# Substitutions in a nanobody directed at a Bacteroidales endonuclease domain

The target is an endonuclease domain-containing protein from Bacteroidales, and the sequence used may represent just one domain. Its binding site combines helical surfaces with a short stretch of strand and adjoining loops.

Target sequence: MHYKSAKANTTEQTEQRRQLRNSATSAEATLWKALKERQANGWKFRRQHGIGPYILDFYCPELKLCVELDGSSHDNKYDYDEKRTAFLRDQGIEVVRFTNAQVWANMEWVISEIVRSGKKIST

Starting nanobody (VHH) sequence: QLQLVESGGGLVQAGGSLRLSCTASGSTGDMGWFRQGPGKEREFVAYIISRNGITYYADSVKGRFTISRDNAKNTLYLQMNSLKSEDTAVYYCAAEFRYYQKALEVWGKGTRVTVSS

In silico complex, binder last:
Amino acid sequence: MHYKSAKANTTEQTEQRRQLRNSATSAEATLWKALKERQANGWKFRRQHGIGPYILDFYCPELKLCVELDGSSHDNKYDYDEKRTAFLRDQGIEVVRFTNAQVWANMEWVISEIVRSGKKIST
Amino acid sequence: QLQLVESGGGLVQAGGSLRLSCTASGSTGDMGWFRQGPGKEREFVAYIISRNGITYYADSVKGRFTISRDNAKNTLYLQMNSLKSEDTAVYYCAAEFRYYQKALEVWGKGTRVTVSS
Repeated sequence: MHYKSAKANTTEQTEQRRQLRNSATSAEATLWKALKERQANGWKFRRQHGIGPYILDFYCPELKLCVELDGSSHDNKYDYDEKRTAFLRDQGIEVVRFTNAQVWANMEWVISEIVRSGKKIST
Repeated sequence: QLQLVESGGGLVQAGGSLRLSCTASGSTGDMGWFRQGPGKEREFVAYIISRNGITYYADSVKGRFTISRDNAKNTLYLQMNSLKSEDTAVYYCAAEFRYYQKALEVWGKGTRVTVSS
């Protein structure tokens, strides 16, 4: 069974996709502008990549590197987050996380950390 | 569901001041102000971290605008001083919340600010 991103063909899934598009943060769009077209060390990132039951904000298949935007500090880690982390680990996917504030205030640092992480993976 | 209502927009002369307010219907995470000028994309203005109160500003507004939050009133503020015609825009309040695996934002309807020369 494959879980898809918000892109679906049923009426219910179409409404869910619309709600997610309308709720997508401007930080996500801003980071995408900096990642698209191989701008980060020549690696190809994909946006809203579906894998199993989860949707990844940005994903580089060559590196198996996921970049996530966690809005605020998430003090309440729940079973969902633990299951998602375990699933990605089982897939061999590394995850780097940034806050929206880091994207707003220091995009250059965000990109440098993504590149550093990718270089560690590729060695 | 969480609702955000902005107020305080209006017509003001260049060099003037205006204070925007945004009242949230419930608890929020981090909050910020964004704006969309005529024919332009929506852009970041200012942001405040709920947990520790740290603030961030777009370069174009640093030193002129101040974001603040009154947790007792669930109200976000934007004090805008030394206004310029380039500040003319619809100003939107945004607040973060988590929906499944994503950090999503709720947006207000916006309040119009017009700065006359």

Residues are numbered sequentially along each chain, without an antibody numbering scheme. All structures, and all gains, losses and neutral effects, are computed rather than measured.

In the starting model, binder Phe34, Phe44 and Tyr47 gather around target Trp104, while the third complementarity-determining region (CDR3) reaches target Leu20, His74 and Asn100. Each trial modifies the best design so far, and all substitutions are in the binder.

## Trial 1

Y47Q/R98T/A103F alters the edge of CDR2 and two CDR3 positions. Tyr47 rests against target Ala101 and Trp104, Arg98 hydrogen-bonds to target His74, and Ala103 grazes target Thr25, Asp70 and Gly71. Predicted affinity decreases, and the starting design is kept. The variant has no reliable pose. Losing aromatic packing at position 47 may contribute, but the three effects cannot be separated.

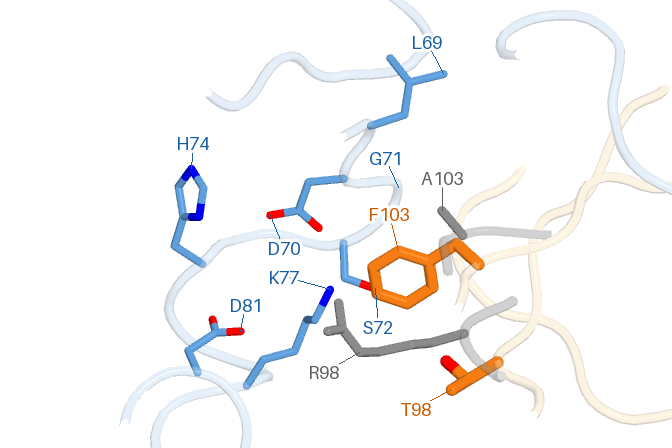
A103F and R98T near target Asp70, Gly71 and His74, with old side chains gray, new ones orange and target residues blue. The close-ups each come from a single predicted structure, whose polar contacts are dashed; the text follows the consensus of the predictions, so the two can differ.

## Trial 2

K102R/L104G changes two CDR3 residues: Lys102 forms a salt bridge with target Asp57, and Leu104 lies against target Leu20 and Ser23. The pair is predicted to be tolerated, without gain, and is not carried forward. Arg102 keeps the salt bridge and hydrogen-bonds to the backbone of target Ile55, but approaches the like-charged target Arg84. Gly104 gives up most of the leucine's packing, while binder Glu105 gains contact with target Ser26. Gains and losses plausibly cancel.

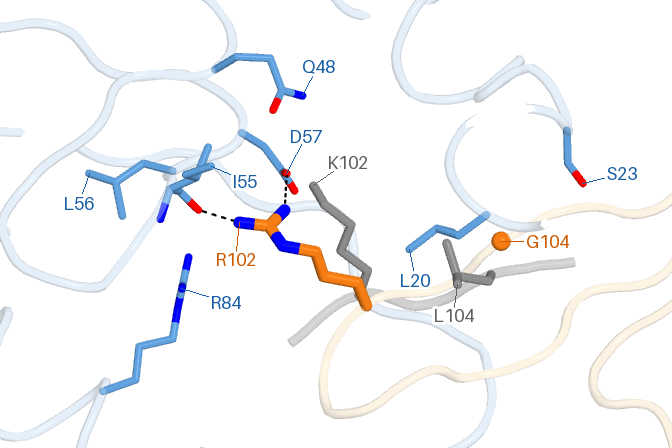
K102R and L104G beside target Leu20, Ser23, Asp57 and Arg84.

## Trial 3

I49E/R98Y replaces Ile49 of CDR2, which only brushes target Ala101, and Arg98, the partner of target His74. The variant is superior by the score and becomes the best design so far. Tyr98 still packs against target His74, and binder Glu49 and Arg51 meet target Ser72, although binder Leu104 leaves target Ser23. A closer fit to this polar target loop may explain the gain, which cannot be assigned to either substitution alone.

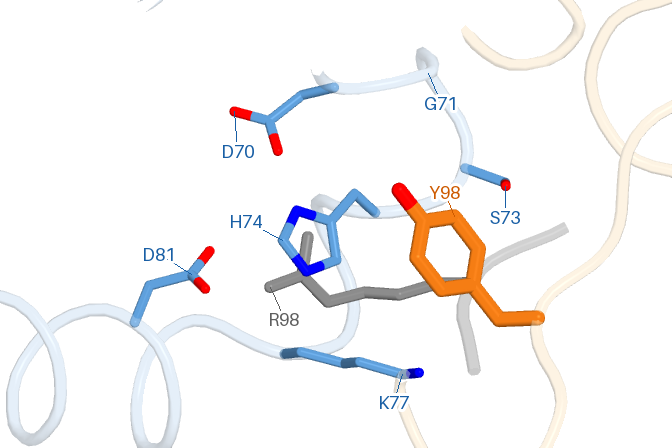
R98Y among target Asp70, Gly71, His74 and Lys77.

## Trial 4

E49M/Y98L/E105H revisits both new residues, which contact target Ser72 and His74, and replaces Glu105, which lies along target Thr25 and hydrogen-bonds to target Ser26. This variant is expected to be a much weaker binder and is set aside. It cannot be placed with confidence, so the loss of polar bonding and of the aromatic ring are only possible causes.

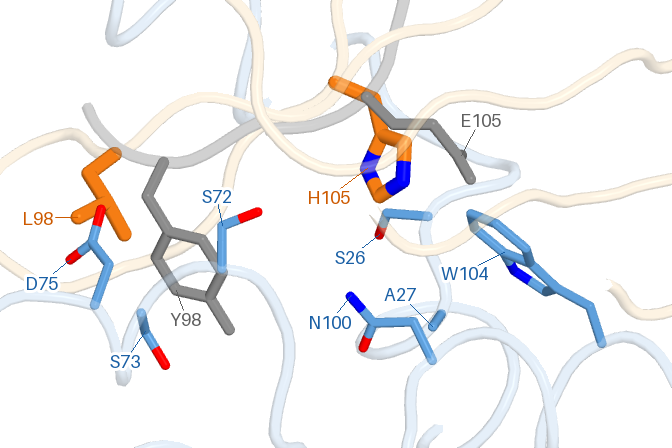
E105H and Y98L with target Ser26, Ala27, Ser72 and Ser73.

## Trial 5

A103L enlarges a CDR3 alanine that has only marginal contact with target Thr25. Predicted affinity increases, and the substitution is carried forward. Leu103 settles against target Asp70 and Gly71, and binder Glu96 gains packing with target Asn100. Here the effect belongs to one substitution: leucine probably fills space at the end of the target strand that a methyl group cannot reach.

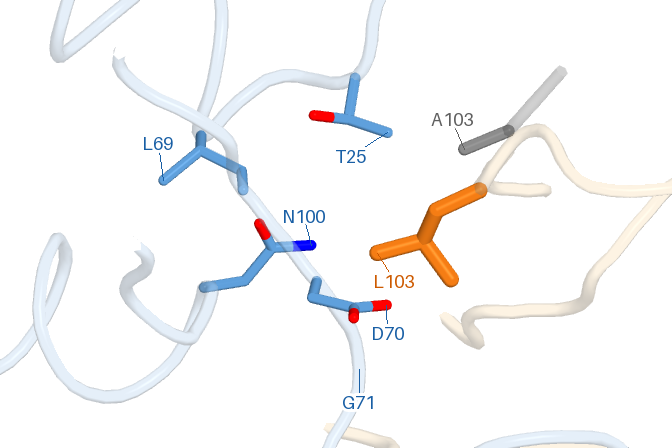
A103L near target Thr25, Asp70, Gly71 and Asn100.

## Trial 6

Q101G removes a CDR3 side chain lying against target Lys77 and Tyr80. Predicted affinity is essentially unchanged, and the trial 5 design stands. Gly101 scarcely reaches target Tyr80, but binder Asp30 gains packing with target Ser72, and binder Ser50 makes a backbone hydrogen bond to the same serine. These contacts may offset the loss.

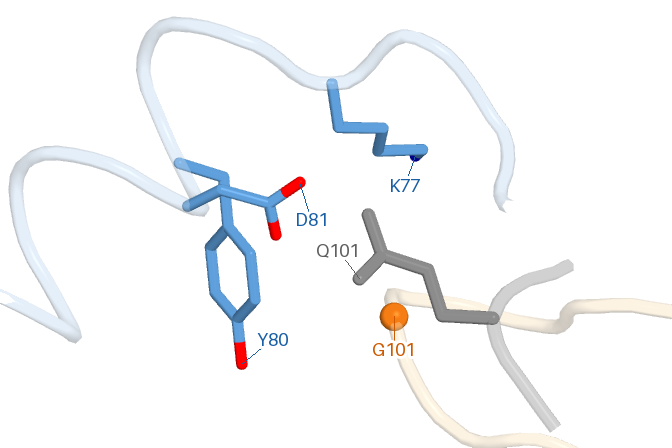
Q101G beside target Lys77, Tyr80 and Asp81.

## Trial 7

S50G trims a CDR2 serine at the fringe of target Ser72 and Ser73. The two designs are about equal by the score, so serine stays. Gly50 remains in faint contact with target Ser72, suggesting that the side chain at position 50 contributes little.

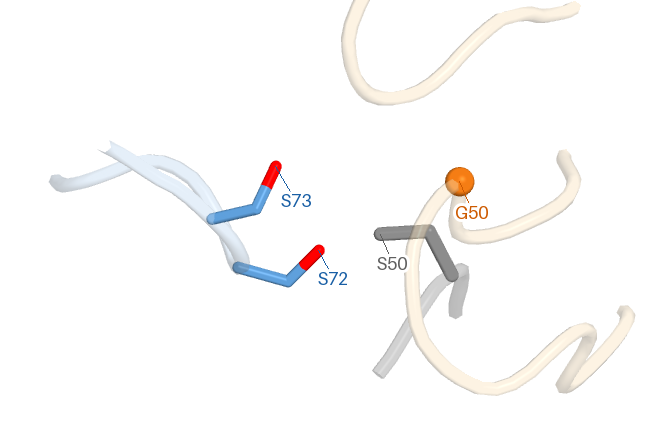
S50G next to target Ser72 and Ser73.

## Trial 8

Y100G removes a CDR3 aromatic ring that has no persistent target contact. The substitution is predicted to be tolerated, but brings no benefit and is not retained. Glycine makes no lasting contact either. Even a large residue in a binding loop can apparently be dispensable when it lies outside the interface.

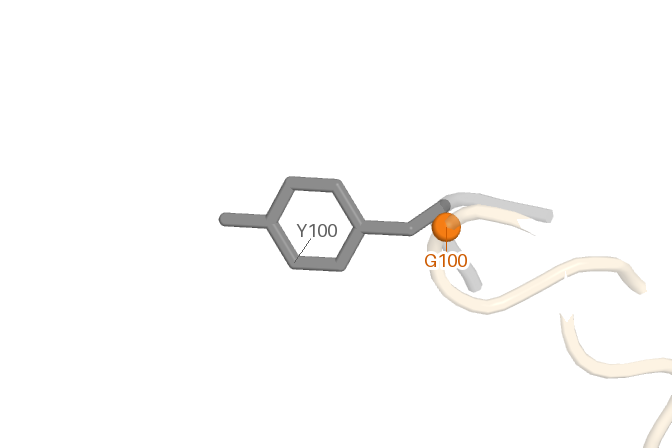
Y100G, with the old binder laid onto the new pose and no target residue close enough to draw.

## Trial 9

G29R/D30M changes CDR1, where Gly29 skirts target Ser73 and Asp30 hydrogen-bonds to both the backbone and side chain of target Ser72. Predicted affinity decreases sharply, and the pair is rejected. No dependable pose emerges. Methionine cannot reproduce the carboxylate's hydrogen bonds, and arginine may crowd the loop; either could be responsible.

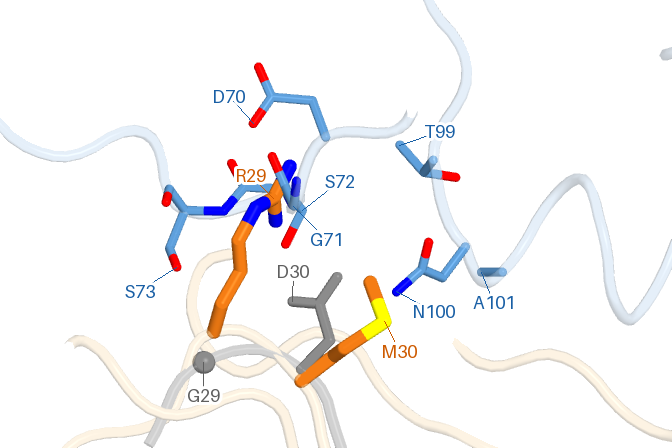
G29R and D30M, laid onto the earlier design's pose, near target Gly71, Ser72 and Ser73.

## Trial 10

D30H/Q101I/K102L replaces Asp30, bonded to target Ser72, along with Gln101, against target Lys77 and Tyr80, and Lys102, now against target Leu20. The combination is predicted to be severely damaging and is dropped. Its placement is too uncertain for contacts to explain the result. Both variants lacking Asp30 fare badly, but neither isolates that position.

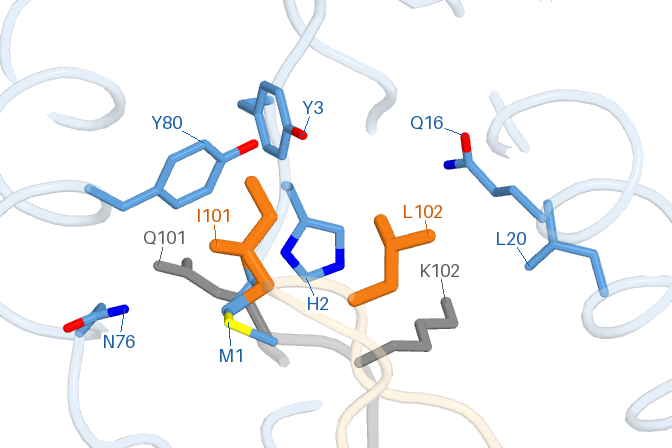
Q101I and K102L with target Met1, Leu20, Asn76 and Tyr80.

## Trial 11

Y98Q replaces a tyrosine that now hydrogen-bonds to target Asp70 and the backbone of target Gly71. The variant is far inferior by the score, so tyrosine remains. Gln98 only grazes target Lys77, and the binder shifts position. Glutamine can form hydrogen bonds, but probably lacks the reach and rigidity with which the ring presents its hydroxyl.

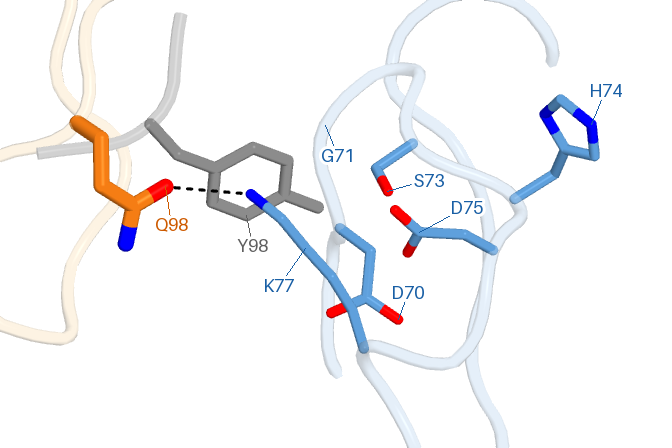
Y98Q near target Asp70, Gly71 and Lys77.

## Trial 12

R51G/Q101G/K102R spans CDR2 and CDR3. Arg51 lightly touches target Ser72 and Ser73, Gln101 meets target Lys77 and Tyr80, and Lys102 rests on target Leu20. The combination is predicted to be advantageous and becomes the best design so far.

Gly51 makes a backbone hydrogen bond to target Ser72, Gly101 brushes target Met1, and Arg102 keeps the contact with target Leu20. Binder Glu49 gains a hydrogen bond to target Thr99 and packs against it and target Ala101. Glycine may let CDR2 approach more closely. Q101G alone is neutral in trial 6, but no variant isolates R51G or K102R.

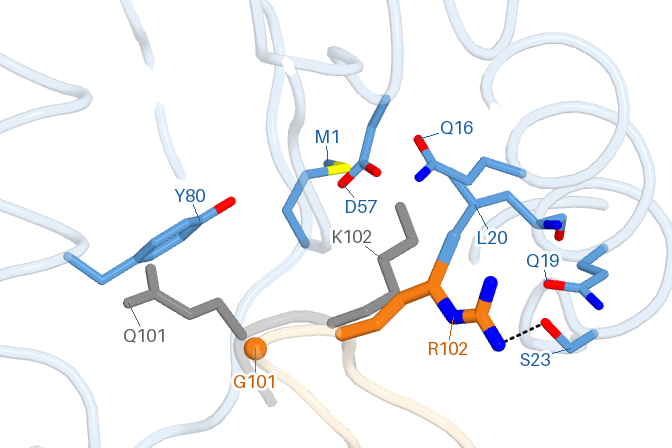
K102R and Q101G with target Met1, Leu20, Asp57 and Tyr80.

## Trial 13

Y56M/G101F changes Tyr56, just beyond CDR2, which covers target Ala101 and Ala105, and binder Gly101, which hardly contacts target Met1. A much weaker binder is expected, and neither substitution is kept. There is no trustworthy pose to inspect. A flat ring may suit the small alanines of the target helix better than methionine, or phenylalanine may disturb CDR3.

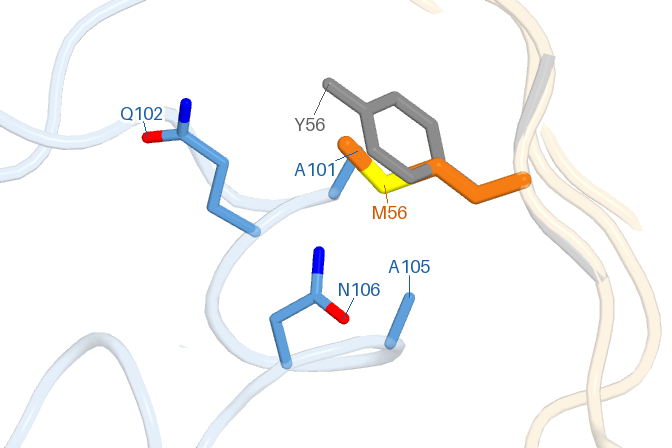
Y56M, laid onto the earlier design's pose, beside target Ala101, Gln102, Ala105 and Asn106.

## Trial 14

G51A/Y98V/L103Y alters three residues facing one target segment. Gly51 bonds through its backbone to target Ser72, Tyr98 bonds to the backbone of target Gly71, and Leu103 packs against target Asp70 and Gly71. Predicted affinity decreases greatly, and the variant is discarded. No pose is well defined. Losing Tyr98 could suffice, judging from trial 11, although the added bulk elsewhere may also matter.

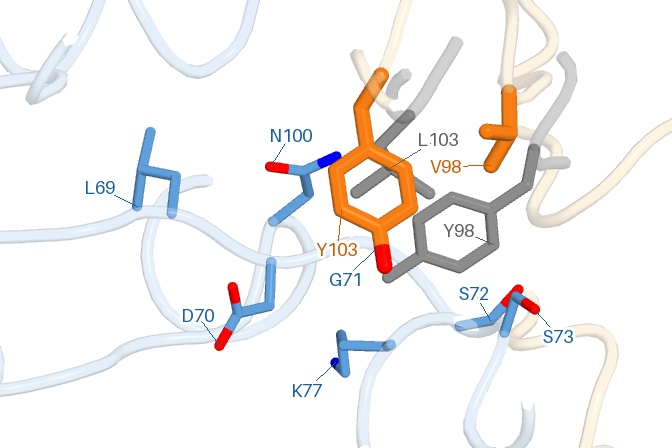
L103Y and Y98V among target Asp70, Gly71, Ser72 and Asn100.

## Trial 15

E96G removes a glutamate near the start of CDR3 that packs against and hydrogen-bonds to target Asn100. The substitution is predicted to be highly damaging and is not adopted. Gly96 has no stable contact, and the binder moves: its Glu49 loses target Thr99, and its Phe44 loses target Ala105. A salt bridge from binder Glu41 to target Lys33 and packing of binder Trp107 on target Ser26 do not compensate. Glu96 therefore appears to anchor the binder's orientation.

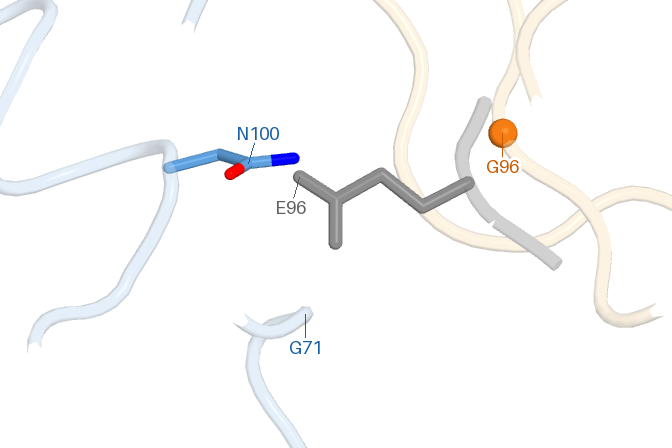
E96G beside target Gly71 and Asn100.

## Trial 16

N52T/E96H replaces Asn52 of CDR2, in slight contact with target Ser72, and Glu96, the partner of target Asn100. By the score this variant is markedly inferior, and it is set aside. Its pose is unresolved. Together with trial 15, the result suggests that histidine cannot stand in for glutamate, though N52T may contribute.

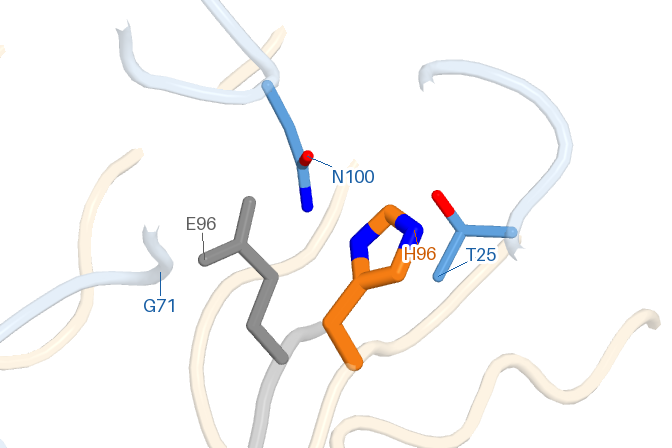
E96H near target Thr25, Gly71 and Asn100.

## Trial 17

R102I exchanges the arginine lying against target Leu20 for a branched hydrophobic residue. Predicted affinity decreases steeply, and arginine is retained. Ile102 contacts target Arg17 and Arg21 instead, while binder Glu49 loses its hold on target Thr99 and Ala101. The position seems to suit a long, flexible, positively charged side chain, even though its partner is hydrophobic.

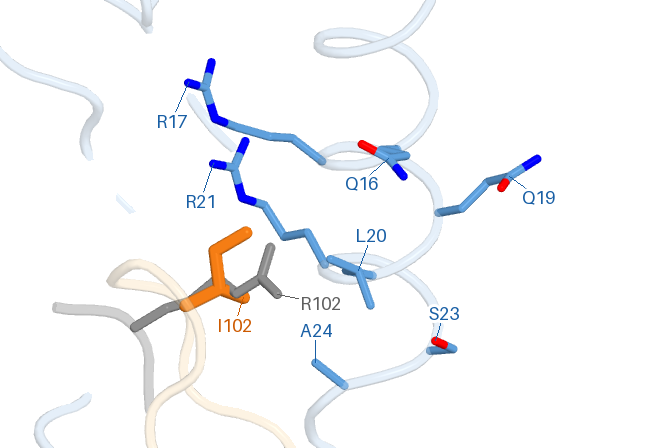
R102I with target Arg17, Leu20 and Arg21.

## What the predictions favor

The best design overall comes from trial 12 and carries I49E/R51G/R98Y/Q101G/K102R/A103L. It is far superior to the start by the score, and its interface is modelled with moderate confidence.

Final sequence: QLQLVESGGGLVQAGGSLRLSCTASGSTGDMGWFRQGPGKEREFVAYIESGNGITYYADSVKGRFTISRDNAKNTLYLQMNSLKSEDTAVYYCAAEFYYYGRLLEVWGKGTRVTVSS

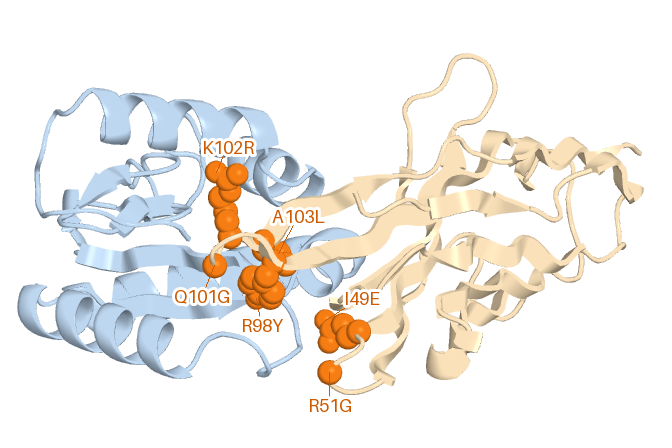
The final complex, with the target pale blue, the binder pale orange and side chains that differ from the start as orange spheres.

The favored models cover the target helix bearing Ala101, Trp104 and Ala105 with aromatic binder residues Phe34, Phe44, Tyr47 and Tyr56, none tested alone. Target Ser72 takes polar partners, namely binder Asp30 and the backbone at positions 50 and 51, while binder Glu49 and Glu105 hydrogen-bond to target Thr99 and Ser26, respectively.

The clearest preferences, supported by single substitutions, lie in CDR3: glutamate at 96 for target Asn100, tyrosine at 98 for the backbone of target Gly71, a long basic residue at 102 beside target Leu20, and leucine at 103 against target Asp70 and Gly71. Binder positions 50, 100 and 101 tolerate glycine. The predictions disfavor removing the side chain at 96, shortening that at 98, or placing isoleucine at 102. Less certainly, because these were tried only in combination, they also disfavor aromatic residues at 103 and replacement of binder Asp30, Tyr47 or Tyr56.